Designing a minibinder against the alpha-kinase domain-containing protein of Melampsora larici-populina

A phenylalanine, set among the β-strands beside a tryptophan, marked the site on this protein from Melampsora larici-populina. Every structure described here was predicted, and every verdict on binding was computed from the modelled interface rather than measured.

Target sequence: MQCYKAELLINNQVHRVVAKQTFSLHCPLGHYQGQAQTYVHVEGVIEKFKSNVLSNEKFNQLEKDLVKTLGIVKTCVVQIVGTEESHMDLKNDSSNLWIFEEELVGDYVKYVGNNNFTIETQKKDDPLHEMLHAMSHYDLNENQGRSFVCDLQGVGTTLTDPAVIDLDKSFGRGNLNYDGLKLFISQHKCNLWCKKLGLTSAKKWQSELKK

Starting binder, 94 residues: RITALTAGSGRRVAVAVVPGLRGEGSEATPEEEERVRAAVREVLEEDPDADHILIVLFRPSDVDPARFRRKGLALLAILQRLDPRIDFSIIIID

In silico complex, binder last:
């Protein structure tokens, strides 16, 4: 996949974006639709998580103000056919597929991985690590141990390139399925956000891994 | 001819690709304007109810980025005046 800088012009404003293109002849439209579905799914989880925090009296105003800023980068998938200036993917049955994403400027942080679900001691001063691990746990509970969002990463509270770990293998890249669920259950340590949300211990779902 | 999927909003965006705008100026030539208008007409023939159209431009490597951006903004202003019912946006791929 090749990445290009791009600019989005809208409402007389200029926004920096990243344009991503694949040159693979065997990368079907369904693969890119799956990536877009992952972003939509994670956005939905974010909105539900925000709603549950904002309506919960156990969270103080600082925590509520923080969660209000949480979001995921906007993305769009397009298929371009028959361009004179395409980057070599013009074929009769081939598509020139592009993904446009908001460009993030600042310090990139991976808060939650897809195979490491611990918070390092030196990161305890950053409340985003605890909040986002709690969101992964929240999602696990919402899906009764069968799936959760991970690879929660980006700049500040704007996330990009997320993944979903699930037993049904419905999501694409970064999905470690059973191995990822096993790691989360064994590694996750509940924090104050998990407690305030009343989340059930991840270990409750250990029996689902046998199915 | 392109169908765009957008994450998160559920908004449908029709896409018009206009390759080969090679003029070096910061204003679109009449020929460049007509190429953009023609692409928009083609989109509206396929989707008469489109209310969001994304124009995709590719900047030639030998054209100054700031000038091409100004050309893009000029084109956007023309489209917005031409049909105020449609939300236009332009993406310039470097």

The starting binder laid its last strand alongside the target's N-terminal strand. Binder I90, I92 and D94 formed backbone hydrogen bonds with target L9, E7 and K5, respectively, while binder I91 and I93 reached the hydrophobic surface around that phenylalanine, target F100. Each design applied swaps to the template, meaning the best binder up to that point, and was compared with it. The template changed only where stated. Swapped residues always belong to the binder.

1. Together, I2->H, L5->V, R69->A and S89->H were expected to hurt binding severely. In the template, R69 formed a salt bridge with target E7, S89 rested against target I10, L5 grazed target T75 to V77, and I2 had no lasting contact. Alanine cannot keep the salt bridge, but the model could not place this design reliably, and no single swap could be blamed.

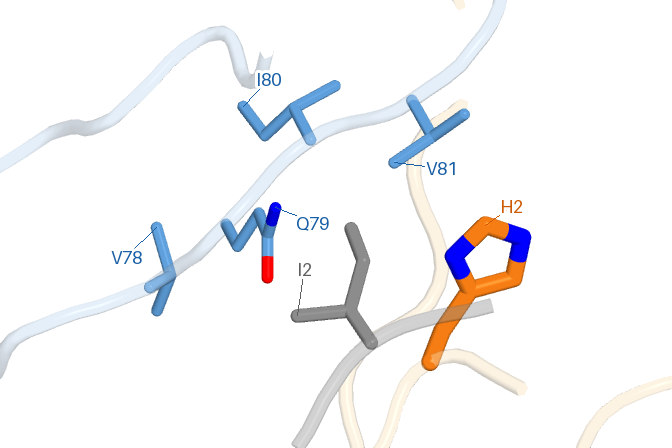
I2->H laid onto the earlier design's pose near target V78, Q79, I80 and V81, with the old side chain gray, the new one orange and target residues blue. Only one of the repeated predictions is pictured each time, with dashes for its possible hydrogen bonds; the text follows the consensus of the predictions, so the two can differ.

2. L76->I with I91->F gave a far poorer predicted binder. L76 had leaned on target L9, and I91 had sat among target A6, V17 and F100. No dependable pose emerged. A phenyl ring may have fitted that space badly, although the β-branched isoleucine could also have disturbed the helix at position 76.

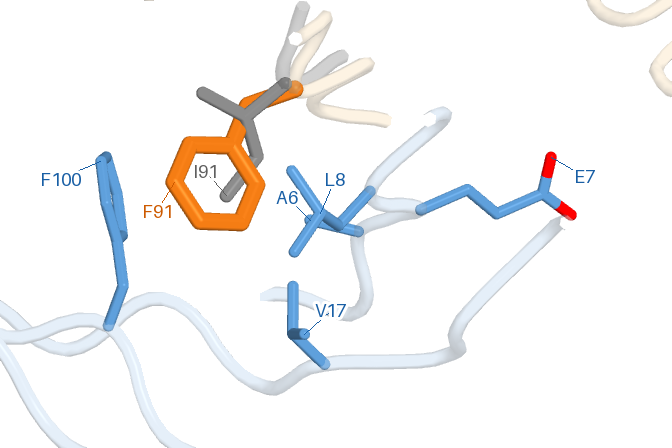
I91->F with target A6, E7, L8, V17 and F100.

3. The design carrying I2->P, L54->Y, I91->V and D94->G was much less likely to bind, by the model. Binder L54 and I91 had both touched target F100, and D94 had paired with target K5. The new placement was uncertain, but reshaping two neighbours of F100 while loosening the strand's end with glycine plausibly contributed.

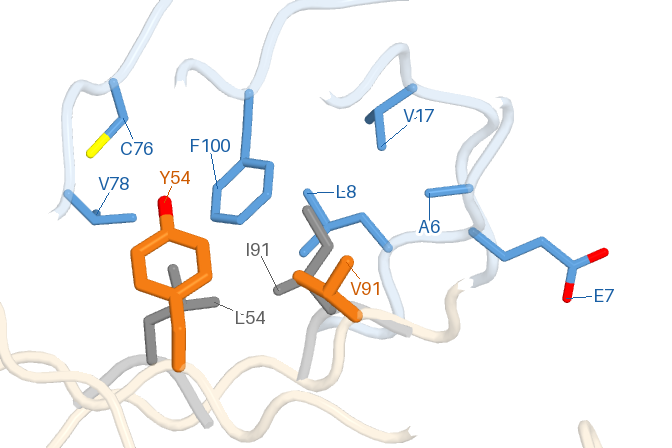
I91->V and L54->Y with target A6, L8, V17, C76, V78 and F100.

4. A4->R, L5->F, I90->D and I91->T produced a much poorer predicted binder. A4 and L5 had only brushed the region of target C76, whereas I90 lay against target L9 and I91 against target A6, V17 and F100. With no trustworthy pose, one could only infer that charged and polar side chains suited these hydrophobic partners poorly.

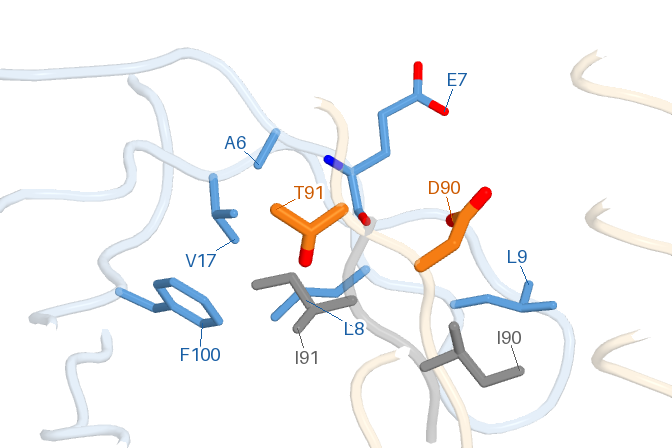
I91->T and I90->D with target A6, E7, L8, L9, V17 and F100.

5. R35->A and I90->T were expected to hurt. Position 35 had no persistent target contact in either form. T90 kept the backbone hydrogen bond and the contact with target L9, though the binder shifted. Threonine retains isoleucine's branching but offers less nonpolar surface, so it may have covered L9 less well. An indirect effect of R35->A remained possible.

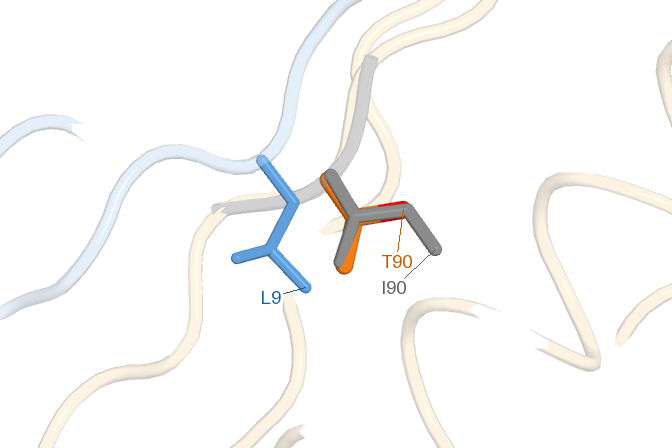
I90->T beside target L9.

6. By the model, A7->S, F58->L, R69->M and L76->M made binding far less likely. All altered interface residues: A7 had hydrogen-bonded through its backbone to target T75, F58 had met target W98, R69 had paired with target E7, and L76 had touched target L9. The complex could not be modelled with confidence, leaving the cost of each swap unresolved.

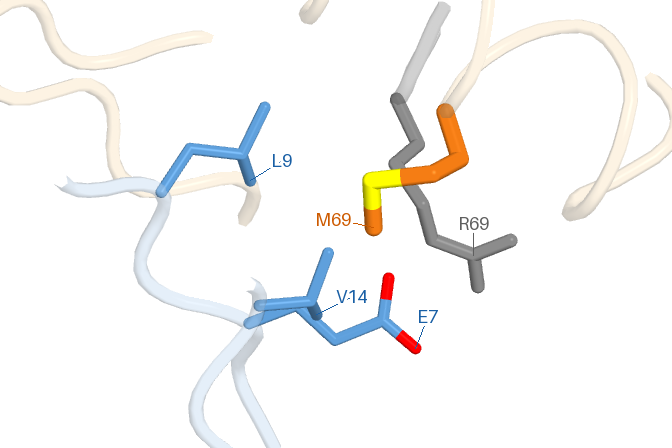
R69->M with target E7, L9 and V14.

7. R69->M with L73->Q left predicted binding essentially unchanged. M69 gave up the salt bridge but lay against target E7, L9 and V14, while Q73 only skimmed the L9 that leucine had contacted. Binder D94 also came near the like-charged target E7. The salt bridge thus appeared dispensable here, perhaps because methionine supplied nonpolar contact instead. Neither swap was kept.

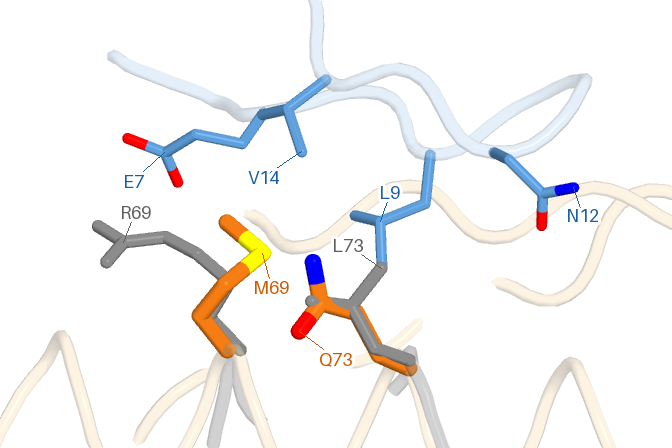
R69->M and L73->Q with target E7, L9, N12 and V14.

8. A poorer predicted binder resulted from F88->K and I93->L. F88 had only just reached target I10, but I93 had nestled among target Y4, A19, W98 and F100. The pose became unreliable. Leucine matches isoleucine in size, so its different branching may have mattered in that aromatic cluster, unless the new lysine unsettled the strand.

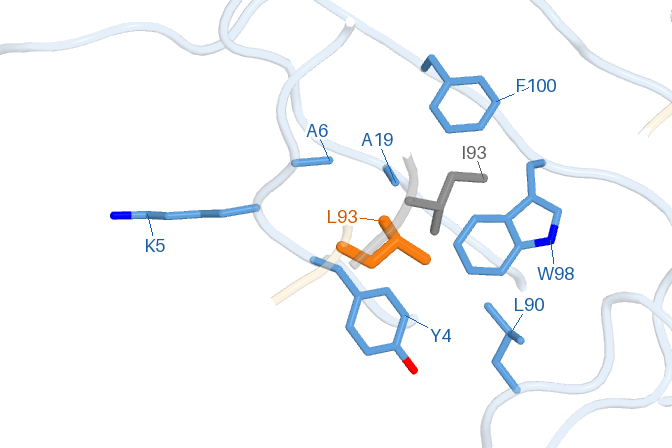
I93->L with target Y4, A6, A19, W98 and F100.

9. R69->V, I91->L, I92->L and D94->V were expected to hurt greatly. Besides removing the salt bridge to target E7, they altered the side chain facing target F100 and residues whose backbones paired with target E7 and K5. No convincing complex was predicted. Leucine favours strands less than isoleucine does, which may have weakened the pairing edge.

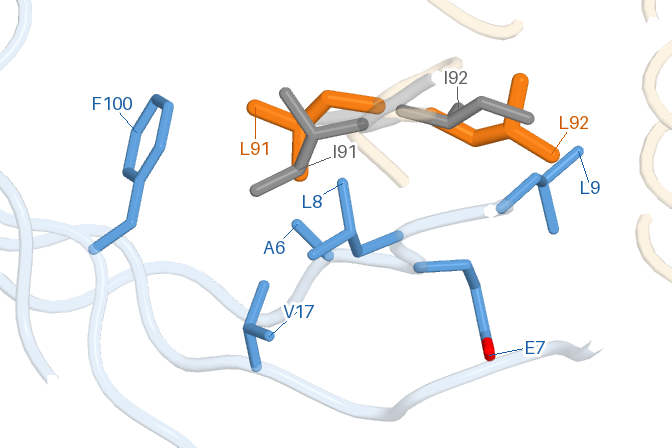
I91->L and I92->L with target A6, E7, L8, L9, V17 and F100.

10. With L76->I and I93->Y, the design was far less likely to bind, by the model. L76 had covered part of target L9, and I93 had fitted beside target W98 and F100. The new contacts could not be established. Tyrosine may have been the wrong shape for that cluster, but L76->I had also appeared in design 2 and remained suspect.

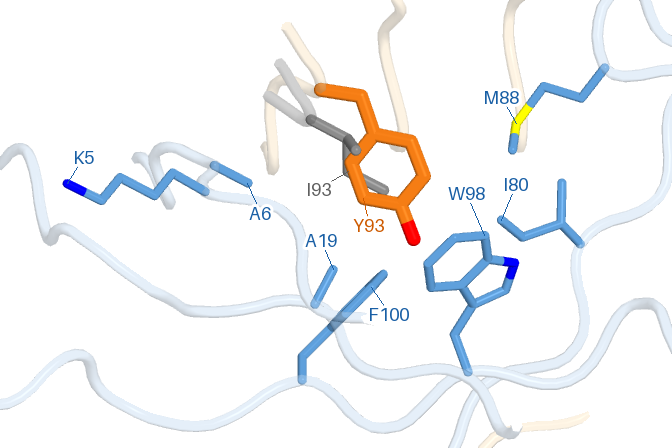
I93->Y with target A6, A19, I80, M88, W98 and F100.

11. L76->Y and I91->L yielded a poorer predicted binder. The original residues had contacted target L9 and the target's A6, V17 and F100 patch, respectively, and the model found no secure placement after their replacement. Both new side chains retained substantial nonpolar surface, suggesting that shape mattered at one or both positions.

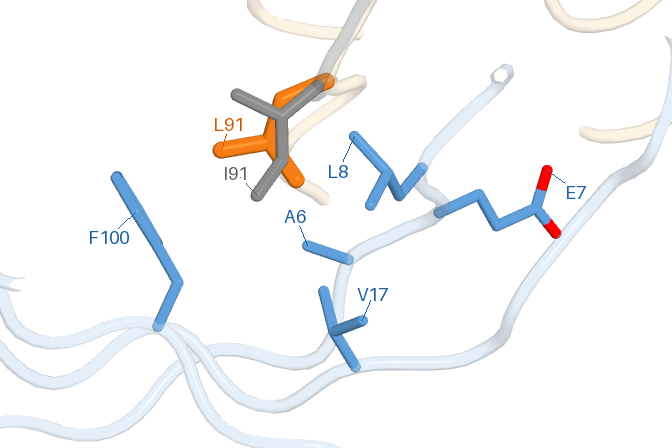
I91->L with target A6, E7, L8, V17 and F100.

12. R1->S and V17->N were expected to help. S1 lightly touched target V81 and G82, where arginine had made no regular contact, and N17 stayed against target I80. The binder shifted, bringing its L5 against target V77 and Q79 and its A7 against target C76. The benefit may have come from this reseating of the first helix. This design became the template.

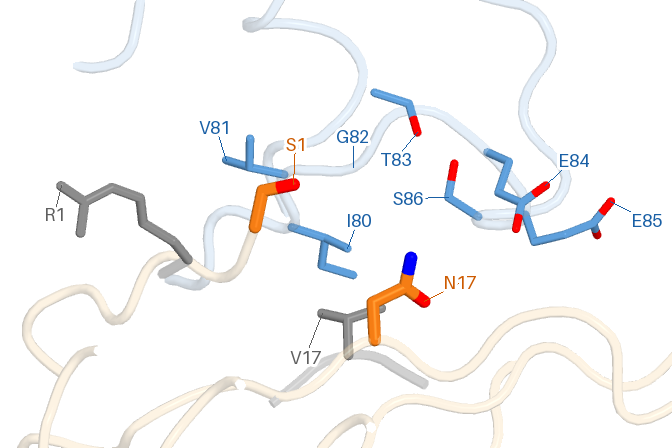
V17->N and R1->S with target I80, V81, G82 and S86.

13. V15->A with L73->Q gave a better predicted binder. Position 15 traded contact with target V78 for a backbone hydrogen bond with target V81, possibly because the smaller side chain allowed a closer approach. Q73 drew back from target L9 and N12. The pose moved again: the recent contacts of binder L5 and A7 disappeared, S1 hydrogen-bonded to target H15, and I2 met target V17 and K74. Both swaps entered the template, their separate shares unknown.

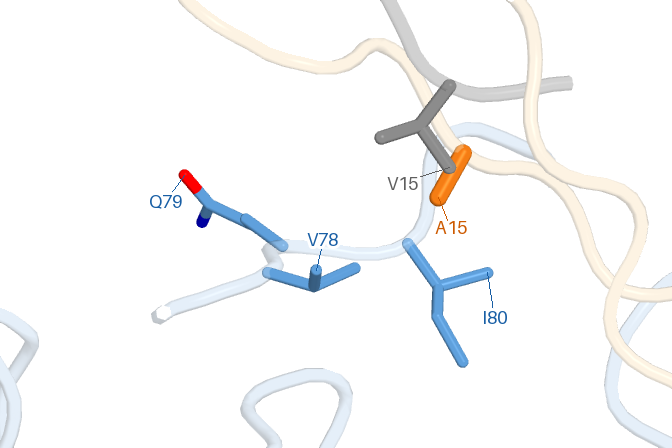
V15->A with target V78, Q79 and I80.

14. R69->H and I93->M made the design less likely to bind, by the model. H69 reduced the salt bridge with target E7 to a hydrogen bond. M93 retained target A19 and W98 but lost Y4 and F100, and binder I91 lost target A6. Binder N17 gained a backbone bond to target V81. Since design 7 had tolerated losing the salt bridge, the thinner aromatic contact seemed the likelier cause.

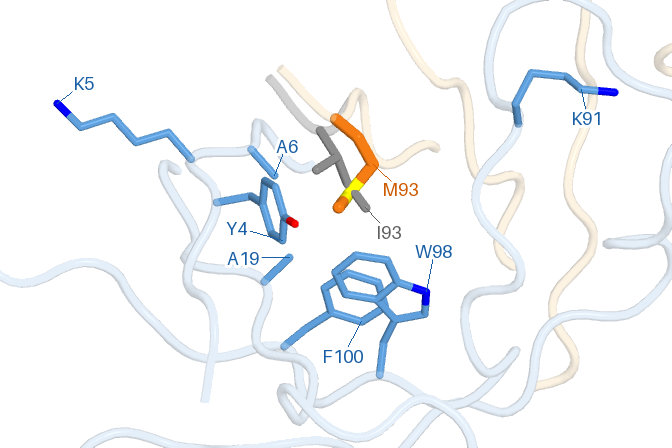
I93->M with target Y4, A6, A19, W98 and F100.

15. T3->W and I91->W were expected to hurt substantially. W3 lost threonine's faint contact with target K74. W91 still reached target V17 and F100, but no longer A6 or L8. The binder shifted, and its S1 and I2 lost their newly acquired contacts. The large rings may have prevented close seating, though either swap could have been responsible.

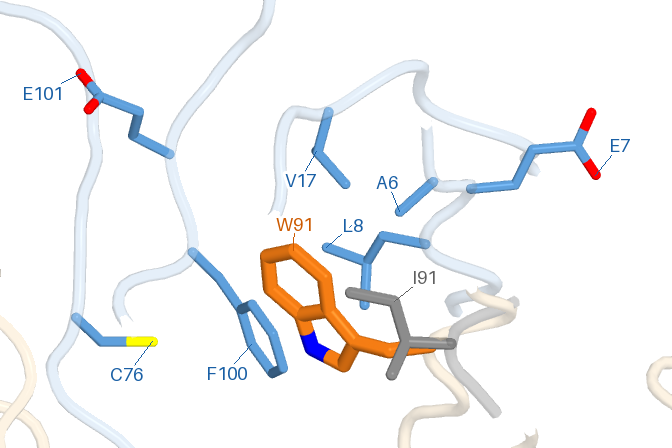
I91->W with target A6, L8, V17, C76 and F100.

16. By the model, R12->P, V13->L, R67->D and S89->Y made binding more likely. Positions 12 and 67 had no stable target contact before or after, and position 13 moved its marginal contact from target C76 to V78. Y89 lay against target I10, offering more nonpolar surface than serine. Binder L54 gained target V78, and binder L76 gained target I10 and N11. Fuller coverage around I10 was a plausible explanation, though no swap was isolated. All were carried into the template.

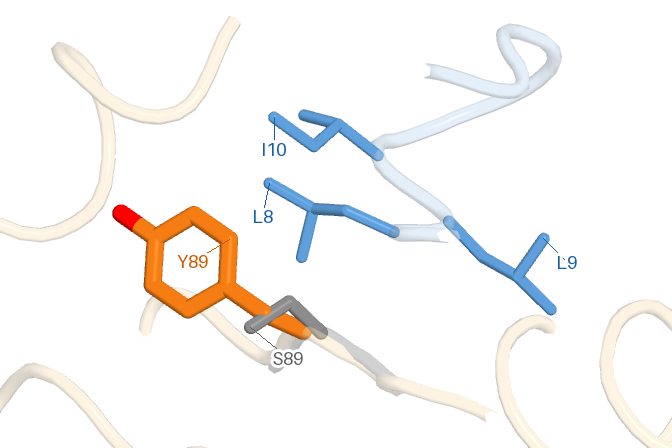
S89->Y with target L8, L9 and I10.

17. L54->M with I92->L was a poorer predicted binder than the template. M54 kept target F100 but lost V78, while L92 preserved both the backbone bond to target E7 and the contact with target L9. Binder G10 and P12 found new contacts, but I2 left target F100, and S1 and D94 lost hydrogen bonds to target H15 and K91. Small changes of shape may therefore have spread across the interface.

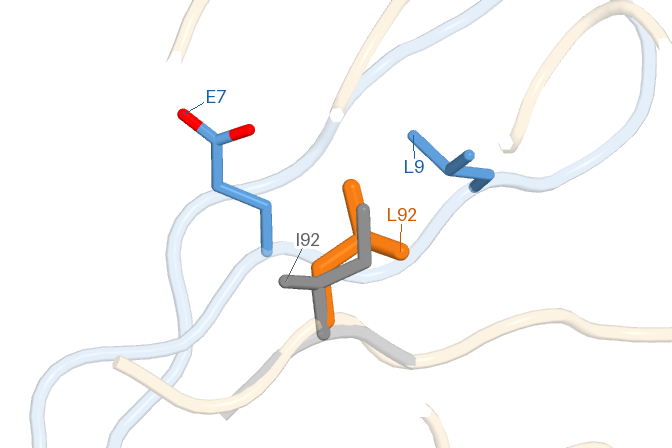
I92->L with target E7 and L9.

18. I2->M and Q80->R made no appreciable difference to predicted binding. M2 held isoleucine's contacts with target V17, K74, F100, E101 and E102, but not C76. R80 touched target N11 without glutamine's hydrogen bond, and binder D94 lost its bond to target K91. Methionine apparently filled much the same role, and the lost bonds seemed to matter little. The template was retained.

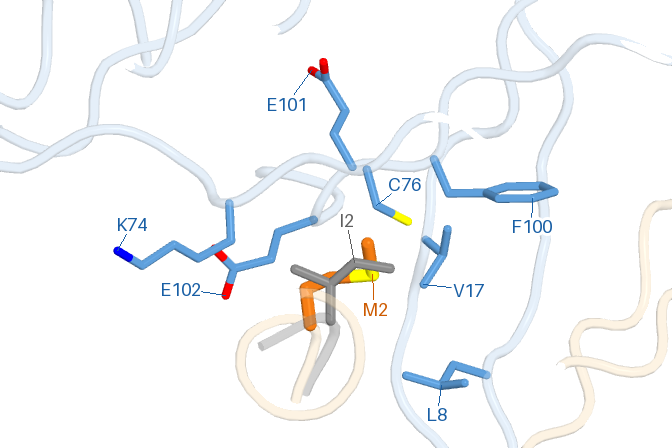
I2->M with target V17, K74, C76, F100, E101 and E102.

Design 16 was the best overall, a far better predicted binder than the start, with a confidently modelled interface. It carried R1->S, R12->P, V13->L, V15->A, V17->N, R67->D, L73->Q and S89->Y.

Final sequence: SITALTAGSGRPLAAANVPGLRGEGSEATPEEEERVRAAVREVLEEDPDADHILIVLFRPSDVDPADFRRKGQALLAILQRLDPRIDFYIIIID

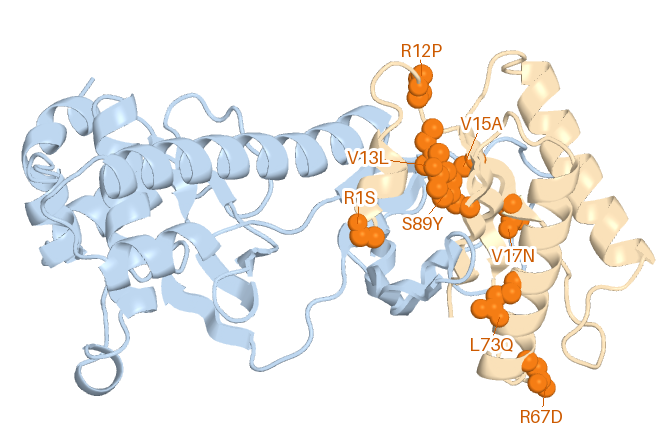
The final complex, with the target pale blue, the binder pale orange and side chains that differ from the start as orange spheres.

The predictions favoured a binder strand paired with target K5, E7 and L9, with isoleucines at binder positions 90 to 93. I90 and I92 covered target L9, I91 fitted among target A6, L8, V17 and F100, and I93 joined target Y4, A19, W98 and F100. Every design that altered one of these isoleucines fared worse, although always with other swaps present.

Around this core, the model favoured nonpolar support: binder I2 and L54 at target F100, F58 at target W98, and L76 and Y89 at target I10. A small residue at binder position 15 accompanied backbone bonding to target V81. Methionine appeared tolerable at binder positions 2 and 69, and the salt bridge to target E7 seemed optional. The predictions argued against aromatic rings at binder positions 91 and 93, polar residues at 90 and 91, and assuming that leucine could stand in for isoleucine along the pairing strand.